# Substitutions in a nanobody against an eL8-family protein

The starting design was a 112-residue nanobody (VHH) set against a mostly helical face of a ribosomal protein eL8/eL30/eS12/Gadd45 domain-containing protein from Thermoactinomycetaceae. All structures were computed, so every binding effect is a prediction rather than a measurement.

Target sequence: MDKLYQLLGLAMRAGKVVTGEETVLQAIRGGRAHLVLISRDASPNAVKKMTDKCAYYRVPLVQAGTRVELGKAVGKESRVVLAVTDPGFSRTMRKLVQVTDGGDHIGESSRLRIRKTDEHDQQRGFDHPEAHGDQCQQSHERNG

Starting binder: EVQLVESGGGLVQAGGSLRLSCVASGIIPSDAILAWYRQPPGNERDWVATIFGGSTFYADSVKGRFTVSRDNAKNTLYLQMNSLEPEDTATYYCWDFLRDIWGQGTLVTVSS

Folding the sequences together gives this model.
Amino acid sequence: MDKLYQLLGLAMRAGKVVTGEETVLQAIRGGRAHLVLISRDASPNAVKKMTDKCAYYRVPLVQAGTRVELGKAVGKESRVVLAVTDPGFSRTMRKLVQVTDGGDHIGESSRLRIRKTDEHDQQRGFDHPEAHGDQCQQSHERNG
Amino acid sequence: EVQLVESGGGLVQAGGSLRLSCVASGIIPSDAILAWYRQPPGNERDWVATIFGGSTFYADSVKGRFTVSRDNAKNTLYLQMNSLEPEDTATYYCWDFLRDIWGQGTLVTVSS
């Protein structure tokens, strides 16, 4: 995660990061956003809104850090959502999140997630009566 | 083991020019993010310039005077410094961001 934050800082200095929900949405709609980062402490409504827009416009979305950590990375006090407007920076940031986080992404469509060892955690379908949960997972045992 | 070695530093009069080199002991990938930083005497290390792919980026204090470039065939990063000022006096370091490798630094002293 330290590398991701350092790269965000470099990209911000290069003029390749925009911040703020409405500015990020405009970048998504306008085709300028190549990666969206949303903090892990973003509200469920913010996460849903960004997930829906990124999916519609086919923009990769990752969840990383807290709003304070993301803010500090770009020289601000606090930021819930950022968009990276350069494809080179975006590709490198996605690689860093993949290596560090092991695929804990929102909206990452091209990445293969491999669970090791145990894949038996698929008992969730009827523990969530309303279209919930982790039941889209298929595993005989839990990955380690 | 990959190492970065800076050279080209020295004493120069204000208004002069220097070209710094940073030679890698191994291949620098085409997608590397390479940067120059400098540490003025008694101060923190400051960002100077970055090259990434075909794009270059500069601190405001050096825009128009400094140019960063790379020669992939020679595994070398360059910093051309023109119109040098006494406040450019610093130890200059090259940095490979993804591999987190710093050079040893080369001292630039600009006399008035």

Numbering is sequential along each chain and follows no antibody scheme. In the binder's CDR1 loop, Asp31 formed a salt bridge with target Lys95, and Ile33 lay against target Leu7. Framework Trp47 rested on target Leu10 and Arg13. In CDR2, Phe52 and Phe57 both met target Phe89, while CDR3 reached target Lys3, Gln6, Leu7, Leu10 and Thr92.

## 1. Phe97Tyr

Binder Phe97 contacted target Lys3, Gln6, Leu7 and Leu10, with a backbone hydrogen bond to Lys3. With Phe97Tyr, the predicted hold on the target loosened. The candidate could not be placed reliably, but the added hydroxyl may have suited the leucine surface poorly.

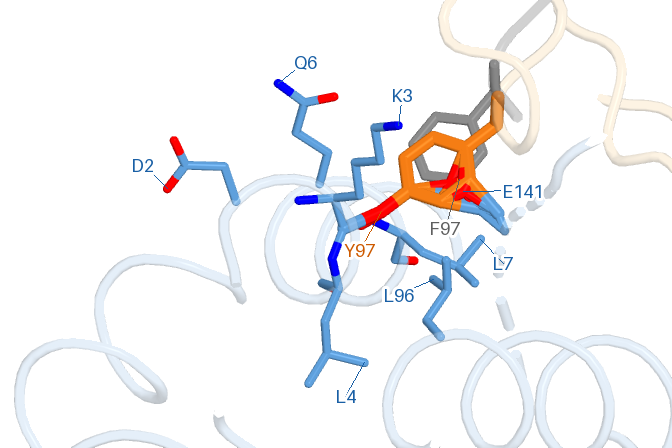
Phe97Tyr, with the old side chain gray, the new one orange, and target residues including Lys3, Gln6 and Leu7 blue. Each close-up shows one of several predicted models, with close polar atoms joined by dashes; the text follows the consensus of the predictions, so the two can differ.

## 2. Phe57Ile

The binder was changed by Phe57Ile, replacing a ring that touched target Ala14 and Phe89. No net effect on binding was predicted, and the substitution was not kept. Isoleucine retained only the Ala14 contact, suggesting that the ring's contact with Phe89 was dispensable here.

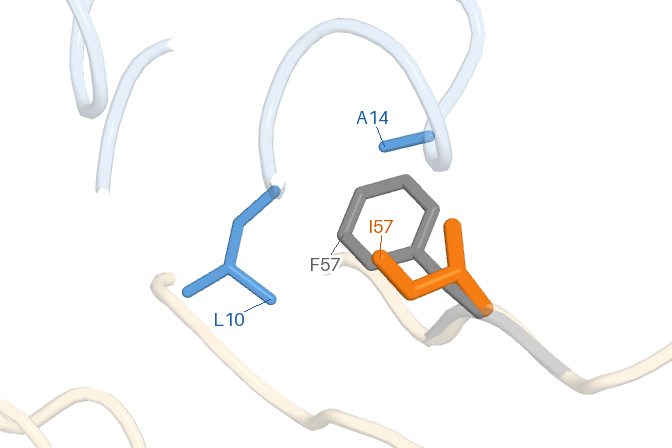
Phe57Ile beside target Leu10 and Ala14.

## 3. Thr50Trp, Trp95Gln and Phe97Asp

Binder Thr50 grazed target Leu10, and binder Trp95 grazed target Lys3 and Gln6, all within the patch that binder Phe97 covered. The candidate reduced predicted binding relative to the starting design, and its contacts were uncertain. Placing a carboxylate against leucines was one plausible cost among the three changes.

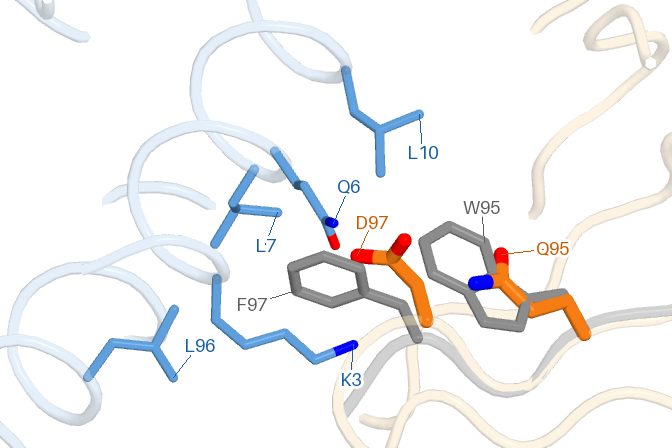
Phe97Asp and Trp95Gln near target Lys3, Gln6, Leu7 and Leu10.

## 4. Phe52Gly and Phe57Tyr

Binder Phe52 lay on target Gly88 and Phe89, and binder Phe57 on target Ala14 and Phe89. In the model, this candidate seemed to bind less strongly than the best design so far. No dependable arrangement emerged; glycine may have removed packing or made CDR2 too flexible.

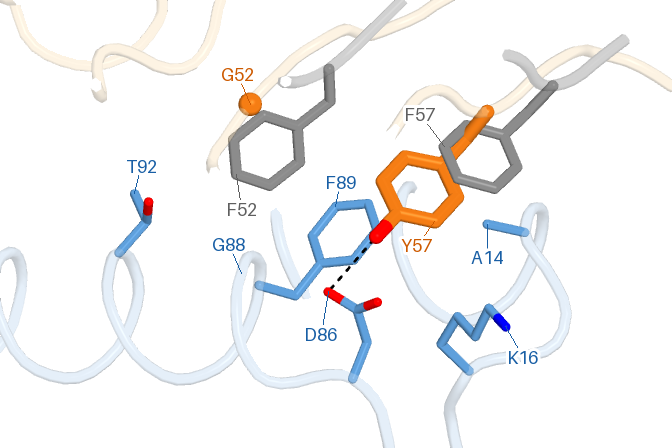
Phe52Gly and Phe57Tyr with target Ala14, Asp86, Gly88 and Phe89.

## 5. Phe57Leu and Phe97Gln

These substitutions removed the binder rings facing target Ala14 and Leu7, respectively. Modelling indicated impaired binding and left the new contacts unresolved. Since another aliphatic residue had been tolerated at position 57, the polar glutamine was the likelier cause.

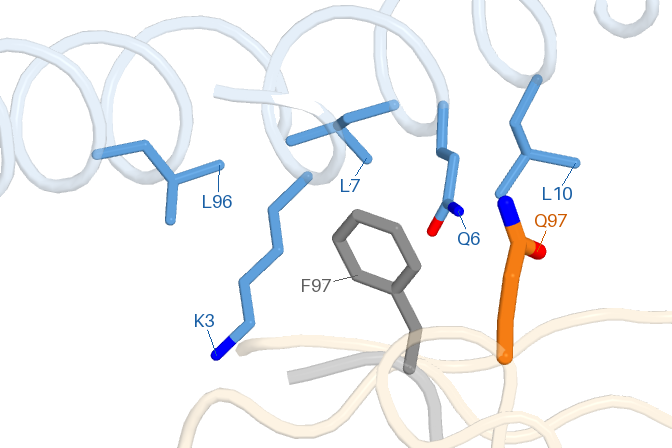
Phe97Gln among target Lys3, Gln6, Leu7 and Leu10.

## 6. Ile33Val and Phe97Arg

Binder Ile33 and Phe97 both leaned on target Leu7. Under these substitutions, computed affinity moved downward, and the binder's position became uncertain. Valine may have weakened packing, while arginine would have brought positive charge near target Lys3.

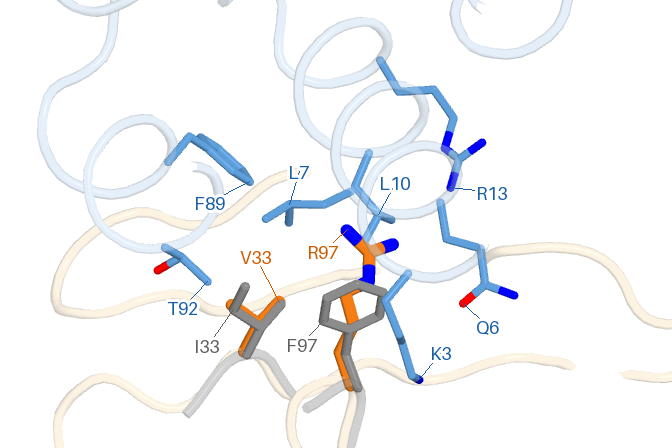
Ile33Val and Phe97Arg with target Lys3, Leu7, Leu10 and Phe89.

## 7. Phe52Arg

Binder Phe52 covered target Gly88 and Phe89. With Phe52Arg, the predicted hold was essentially unchanged, and the starting design was retained.

Arginine kept the Gly88 contact and formed a salt bridge with target Asp86, while binder Ile33 reached target Phe89. Losses elsewhere may have offset these gains: binder Asp31 lost its bridge to target Lys95, and binder Phe97 its packing against target Gln6.

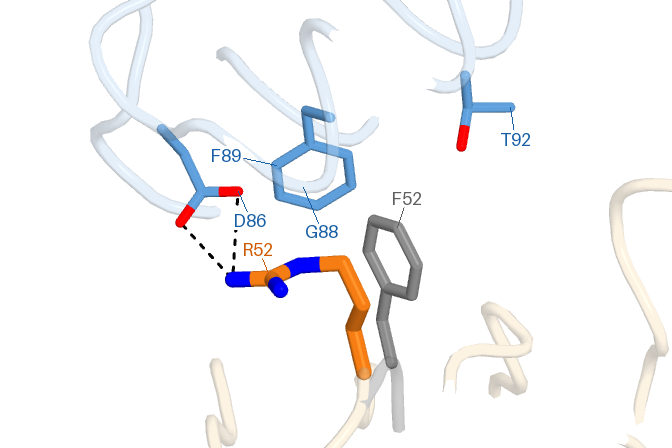
Phe52Arg beside target Asp86, Gly88 and Phe89.

## 8. Thr50Ser and Leu98Val

The binder was shortened at Thr50, which brushed target Leu10, and at Leu98, which rested on target Thr92. Predicted binding was impaired. Smaller side chains may have left gaps, although no trustworthy structure was available to show this.

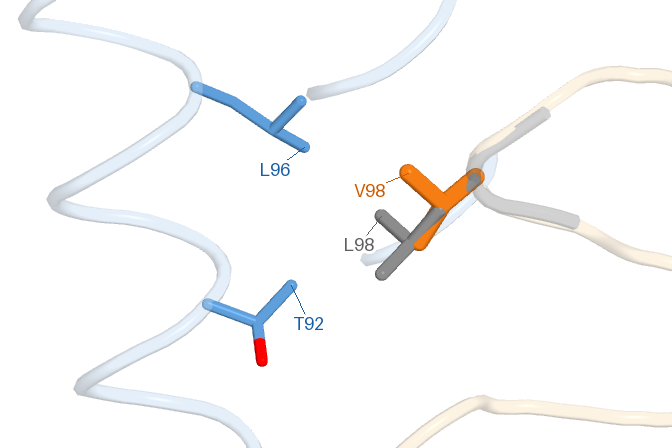
Leu98Val near target Thr92 and Leu96.

## 9. Phe57Trp and Phe97Tyr

This candidate enlarged the binder side chains facing target Ala14 and Leu7, respectively. It reduced predicted binding relative to the best design so far, without a clear binding geometry. Phe97Tyr had been unfavorable alone, so the tryptophan was not necessarily at fault.

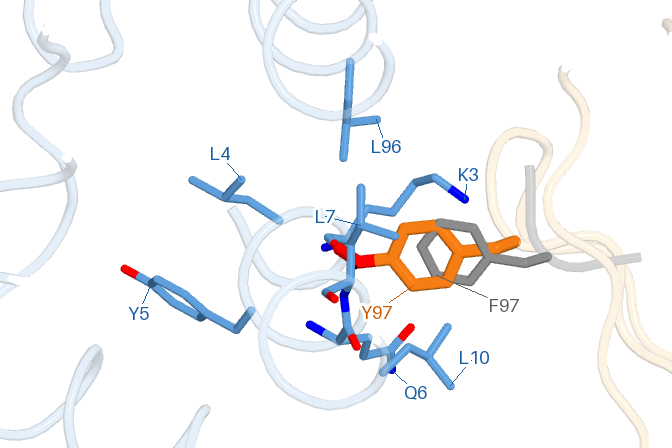
Phe97Tyr with target Lys3, Gln6, Leu7 and Leu10.

## 10. Phe97Pro

Binder Phe97 supplied both ring packing and a backbone hydrogen bond to target Lys3. The proline candidate appeared, by computation, to bind less strongly than the starting design. Its placement was unsettled, but proline lacks both an aromatic ring and a backbone NH and could have disrupted either interaction.

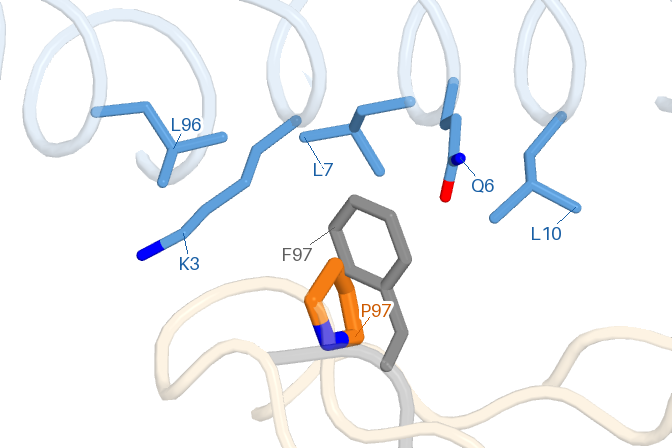
Phe97Pro near target Lys3, Leu7 and Leu10.

## 11. Phe52Pro and Phe57Tyr

The two binder phenylalanines shared target Phe89, with Phe52 also touching target Gly88 and Phe57 target Ala14. Modelling gave greatly improved binding, and this candidate became the best design so far.

Pro52 preserved the contacts of the old ring. Tyr57 did too, while adding target Lys16 and Asp86 and hydrogen-bonding to the latter. Binder Ile33 gained target Phe89 and binder Trp47 gained target Ala14, although binder Asp100 lost its packing and salt bridge with target Lys3.

Candidate 4 differed only in having glycine at position 52, so the benefit depended on that residue. Proline probably maintained packing and stiffened the loop, helping the tyrosine hydroxyl meet the target carboxylate.

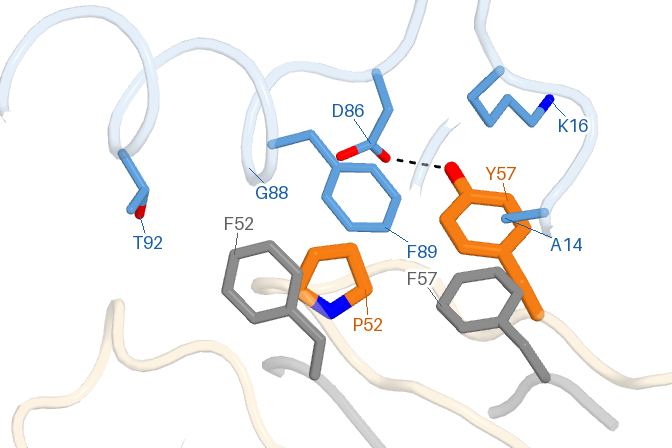
Phe52Pro and Phe57Tyr with target Ala14, Lys16, Asp86, Gly88 and Phe89.

## 12. Phe97Ile

Binder Phe97 now contacted target Lys3, Gln6, Leu7, Thr92 and Leu96. Under Phe97Ile, predicted affinity fell sharply, and the complex was poorly defined. Hydrophobicity alone was apparently insufficient, perhaps because a short, branched side chain could not span this site.

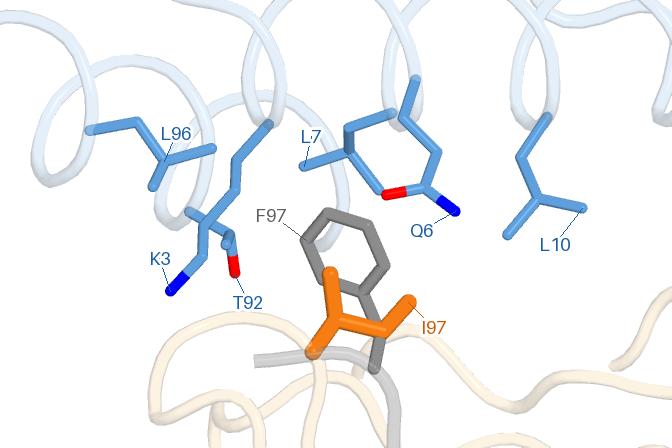
Phe97Ile among target Lys3, Leu7, Thr92 and Leu96.

## 13. Ser55Asp, Tyr57His and Phe97His

Binder Ser55 skimmed target Asp86, to which binder Tyr57 was hydrogen-bonded, and binder Phe97 reached target Leu7 and Leu96. With these substitutions, the modelled hold loosened greatly. New contacts could not be assigned; repulsion between aspartates and poorer packing by either histidine were possible causes.

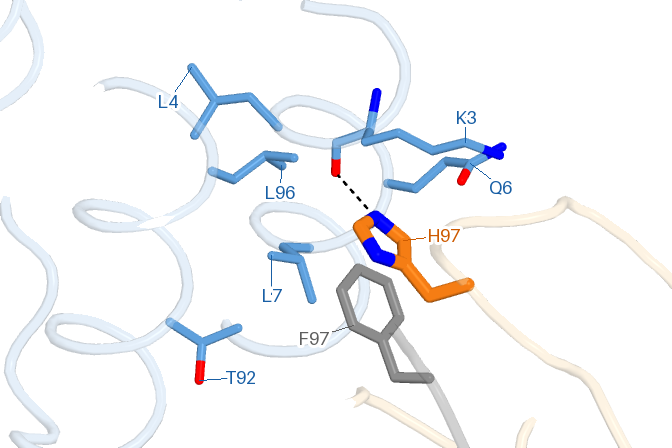
Phe97His near target Lys3, Leu7, Thr92 and Leu96.

## 14. Tyr57Asn

The binder was changed at Tyr57, which touched target Ala14, Lys16, Asp86 and Phe89. A large predicted impairment followed, with no reliable placement. Asparagine can form hydrogen bonds, but it probably lacked the reach and packing surface of tyrosine.

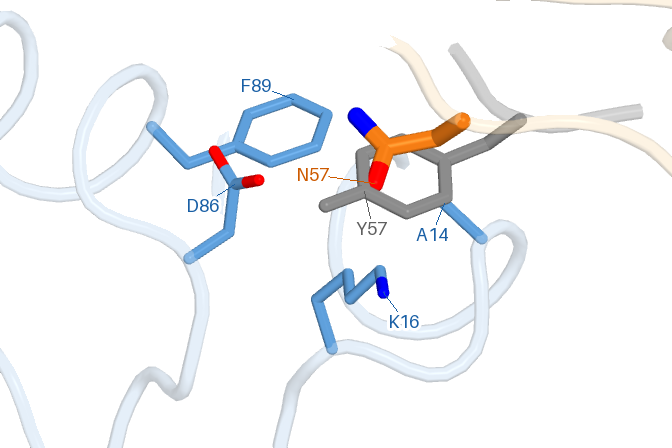
Tyr57Asn with target Ala14, Lys16, Asp86 and Phe89.

## 15. Phe97Ser and Asp100Glu

Binder Phe97 lay against target Leu7 and Leu96, whereas binder Asp100 only grazed target Lys3. The candidate greatly reduced computed binding relative to the best design so far. Its geometry was uncertain, but the earlier single substitutions pointed to loss of the ring as the likelier cause.

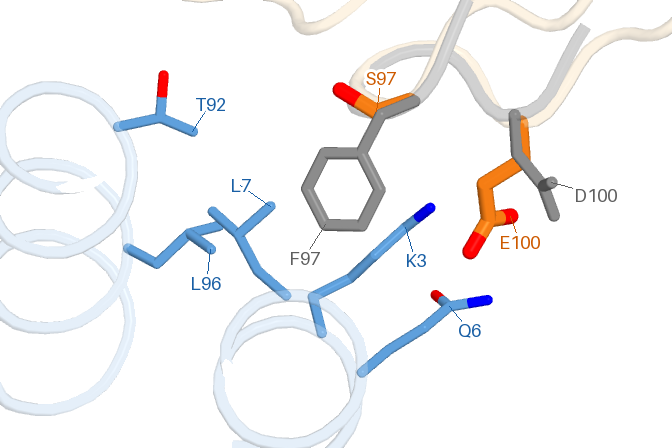
Phe97Ser and Asp100Glu near target Lys3, Leu7 and Leu96.

## 16. Leu98Glu

Binder Leu98 now made only glancing contact with target Lys3, Thr92 and Leu96. The glutamate candidate was predicted to bind more strongly than the best design so far and was carried forward. Glu98 packed against Thr92 and hydrogen-bonded to it, suggesting that this threonine was better served by a polar partner than by a loosely placed leucine.

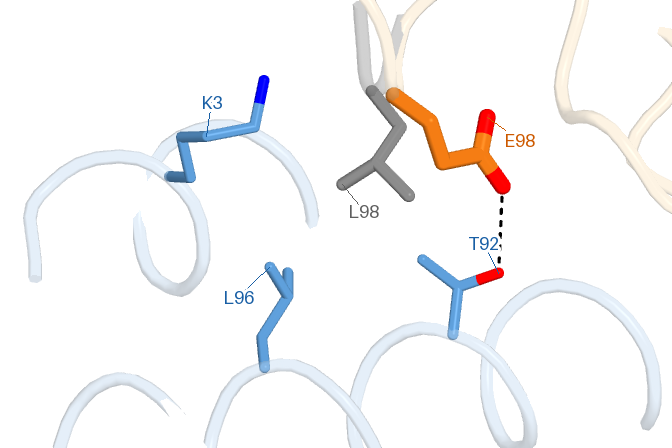
Leu98Glu beside target Lys3, Thr92 and Leu96.

## 17. Ser30Glu, Thr50Val and Ser55Asn

In the binder, Ser30 had no steady target contact, Thr50 brushed target Leu10 and Phe89, and Ser55 brushed target Asp86. Modelling indicated improved binding, and all three substitutions were kept.

Val50 packed against Phe89 and Asn55 hydrogen-bonded to Asp86, while Glu30 found no lasting partner. Exchanging a hydroxyl for a methyl plausibly suited the aromatic ring, and the longer amide could reach the carboxylate, but none of the three was tested alone.

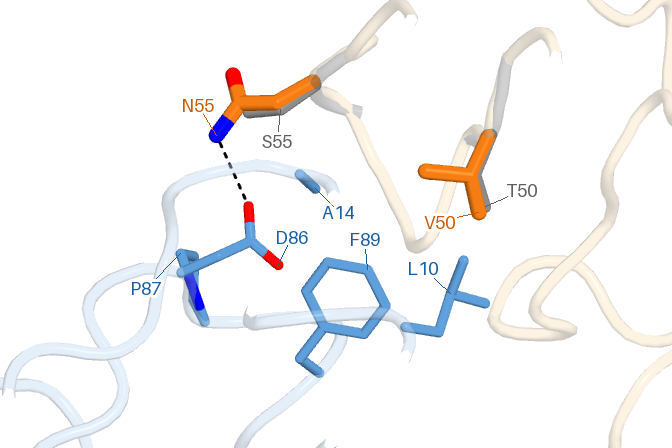
Thr50Val and Ser55Asn with target Leu10, Asp86 and Phe89.

## 18. Pro29Glu, Asp31Asn and Phe97Leu

In the binder, Pro29 had no stable target contact, Asp31 paired with target Lys95, and Phe97 touched target Lys3, Gln6, Leu7, Thr92 and Leu96. Under these substitutions, predicted affinity moved downward, and none was kept.

Glu29 took over the Lys95 salt bridge, and Asn31 met target Arg91. Binder Val50 gained target Leu10, while binder Glu98 traded its Thr92 hydrogen bond for a bridge to Lys95. Leu97 touched only Lys3 and Leu7 and lacked the backbone hydrogen bond, losses that may have outweighed the new charge pairs.

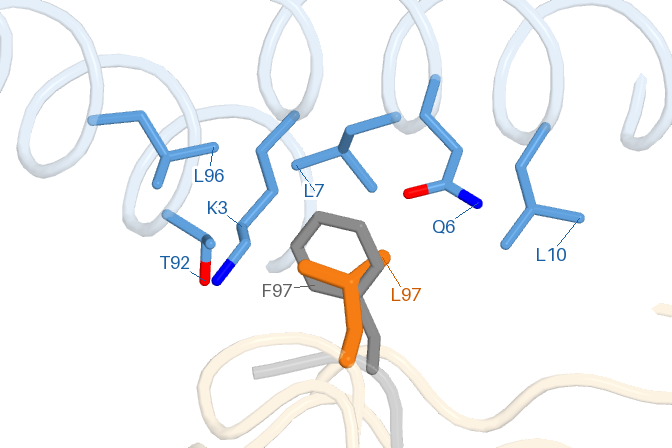
Phe97Leu among target Lys3, Gln6, Leu7, Thr92 and Leu96.

## The resulting design and the target's preferences

Candidate 17 was the best overall, with far better predicted binding than the start. It carried Ser30Glu, Thr50Val, Phe52Pro, Ser55Asn, Phe57Tyr and Leu98Glu.

Final binder: EVQLVESGGGLVQAGGSLRLSCVASGIIPEDAILAWYRQPPGNERDWVAVIPGGNTYYADSVKGRFTVSRDNAKNTLYLQMNSLEPEDTATYYCWDFERDIWGQGTLVTVSS

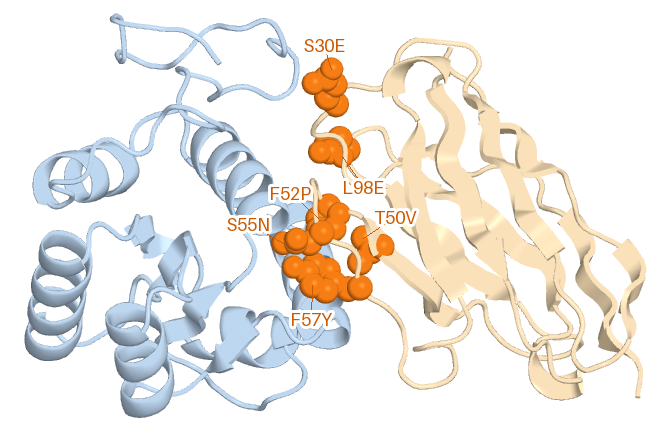
The final complex, with the target pale blue, the binder pale orange and side chains that differ from the start as orange spheres.

The predictions favored two aromatic anchors on the binder. Phe97 spanned target Lys3, Gln6, Leu7, Thr92 and Leu96. Tyr57, accompanied by Pro52, covered target Ala14, Lys16 and Phe89 and hydrogen-bonded to target Asp86. Nonpolar binder residues Ile33, Trp47, Val50 and Pro52 together covered target Leu7, Leu10, Ala14 and Phe89.

Around this core, the models favored matched polar groups: binder Asn55 with target Asp86, binder Glu98 with target Thr92, and binder Asp31 and Asp46 with target Lys95 and Arg13, respectively.

The predictions argued against replacing binder Phe97, since every candidate that did so fared worse, even with tyrosine. They also disfavored exchanging Tyr57 for a short polar residue, pairing it with glycine at position 52, and accepting new salt bridges at the expense of anchor packing.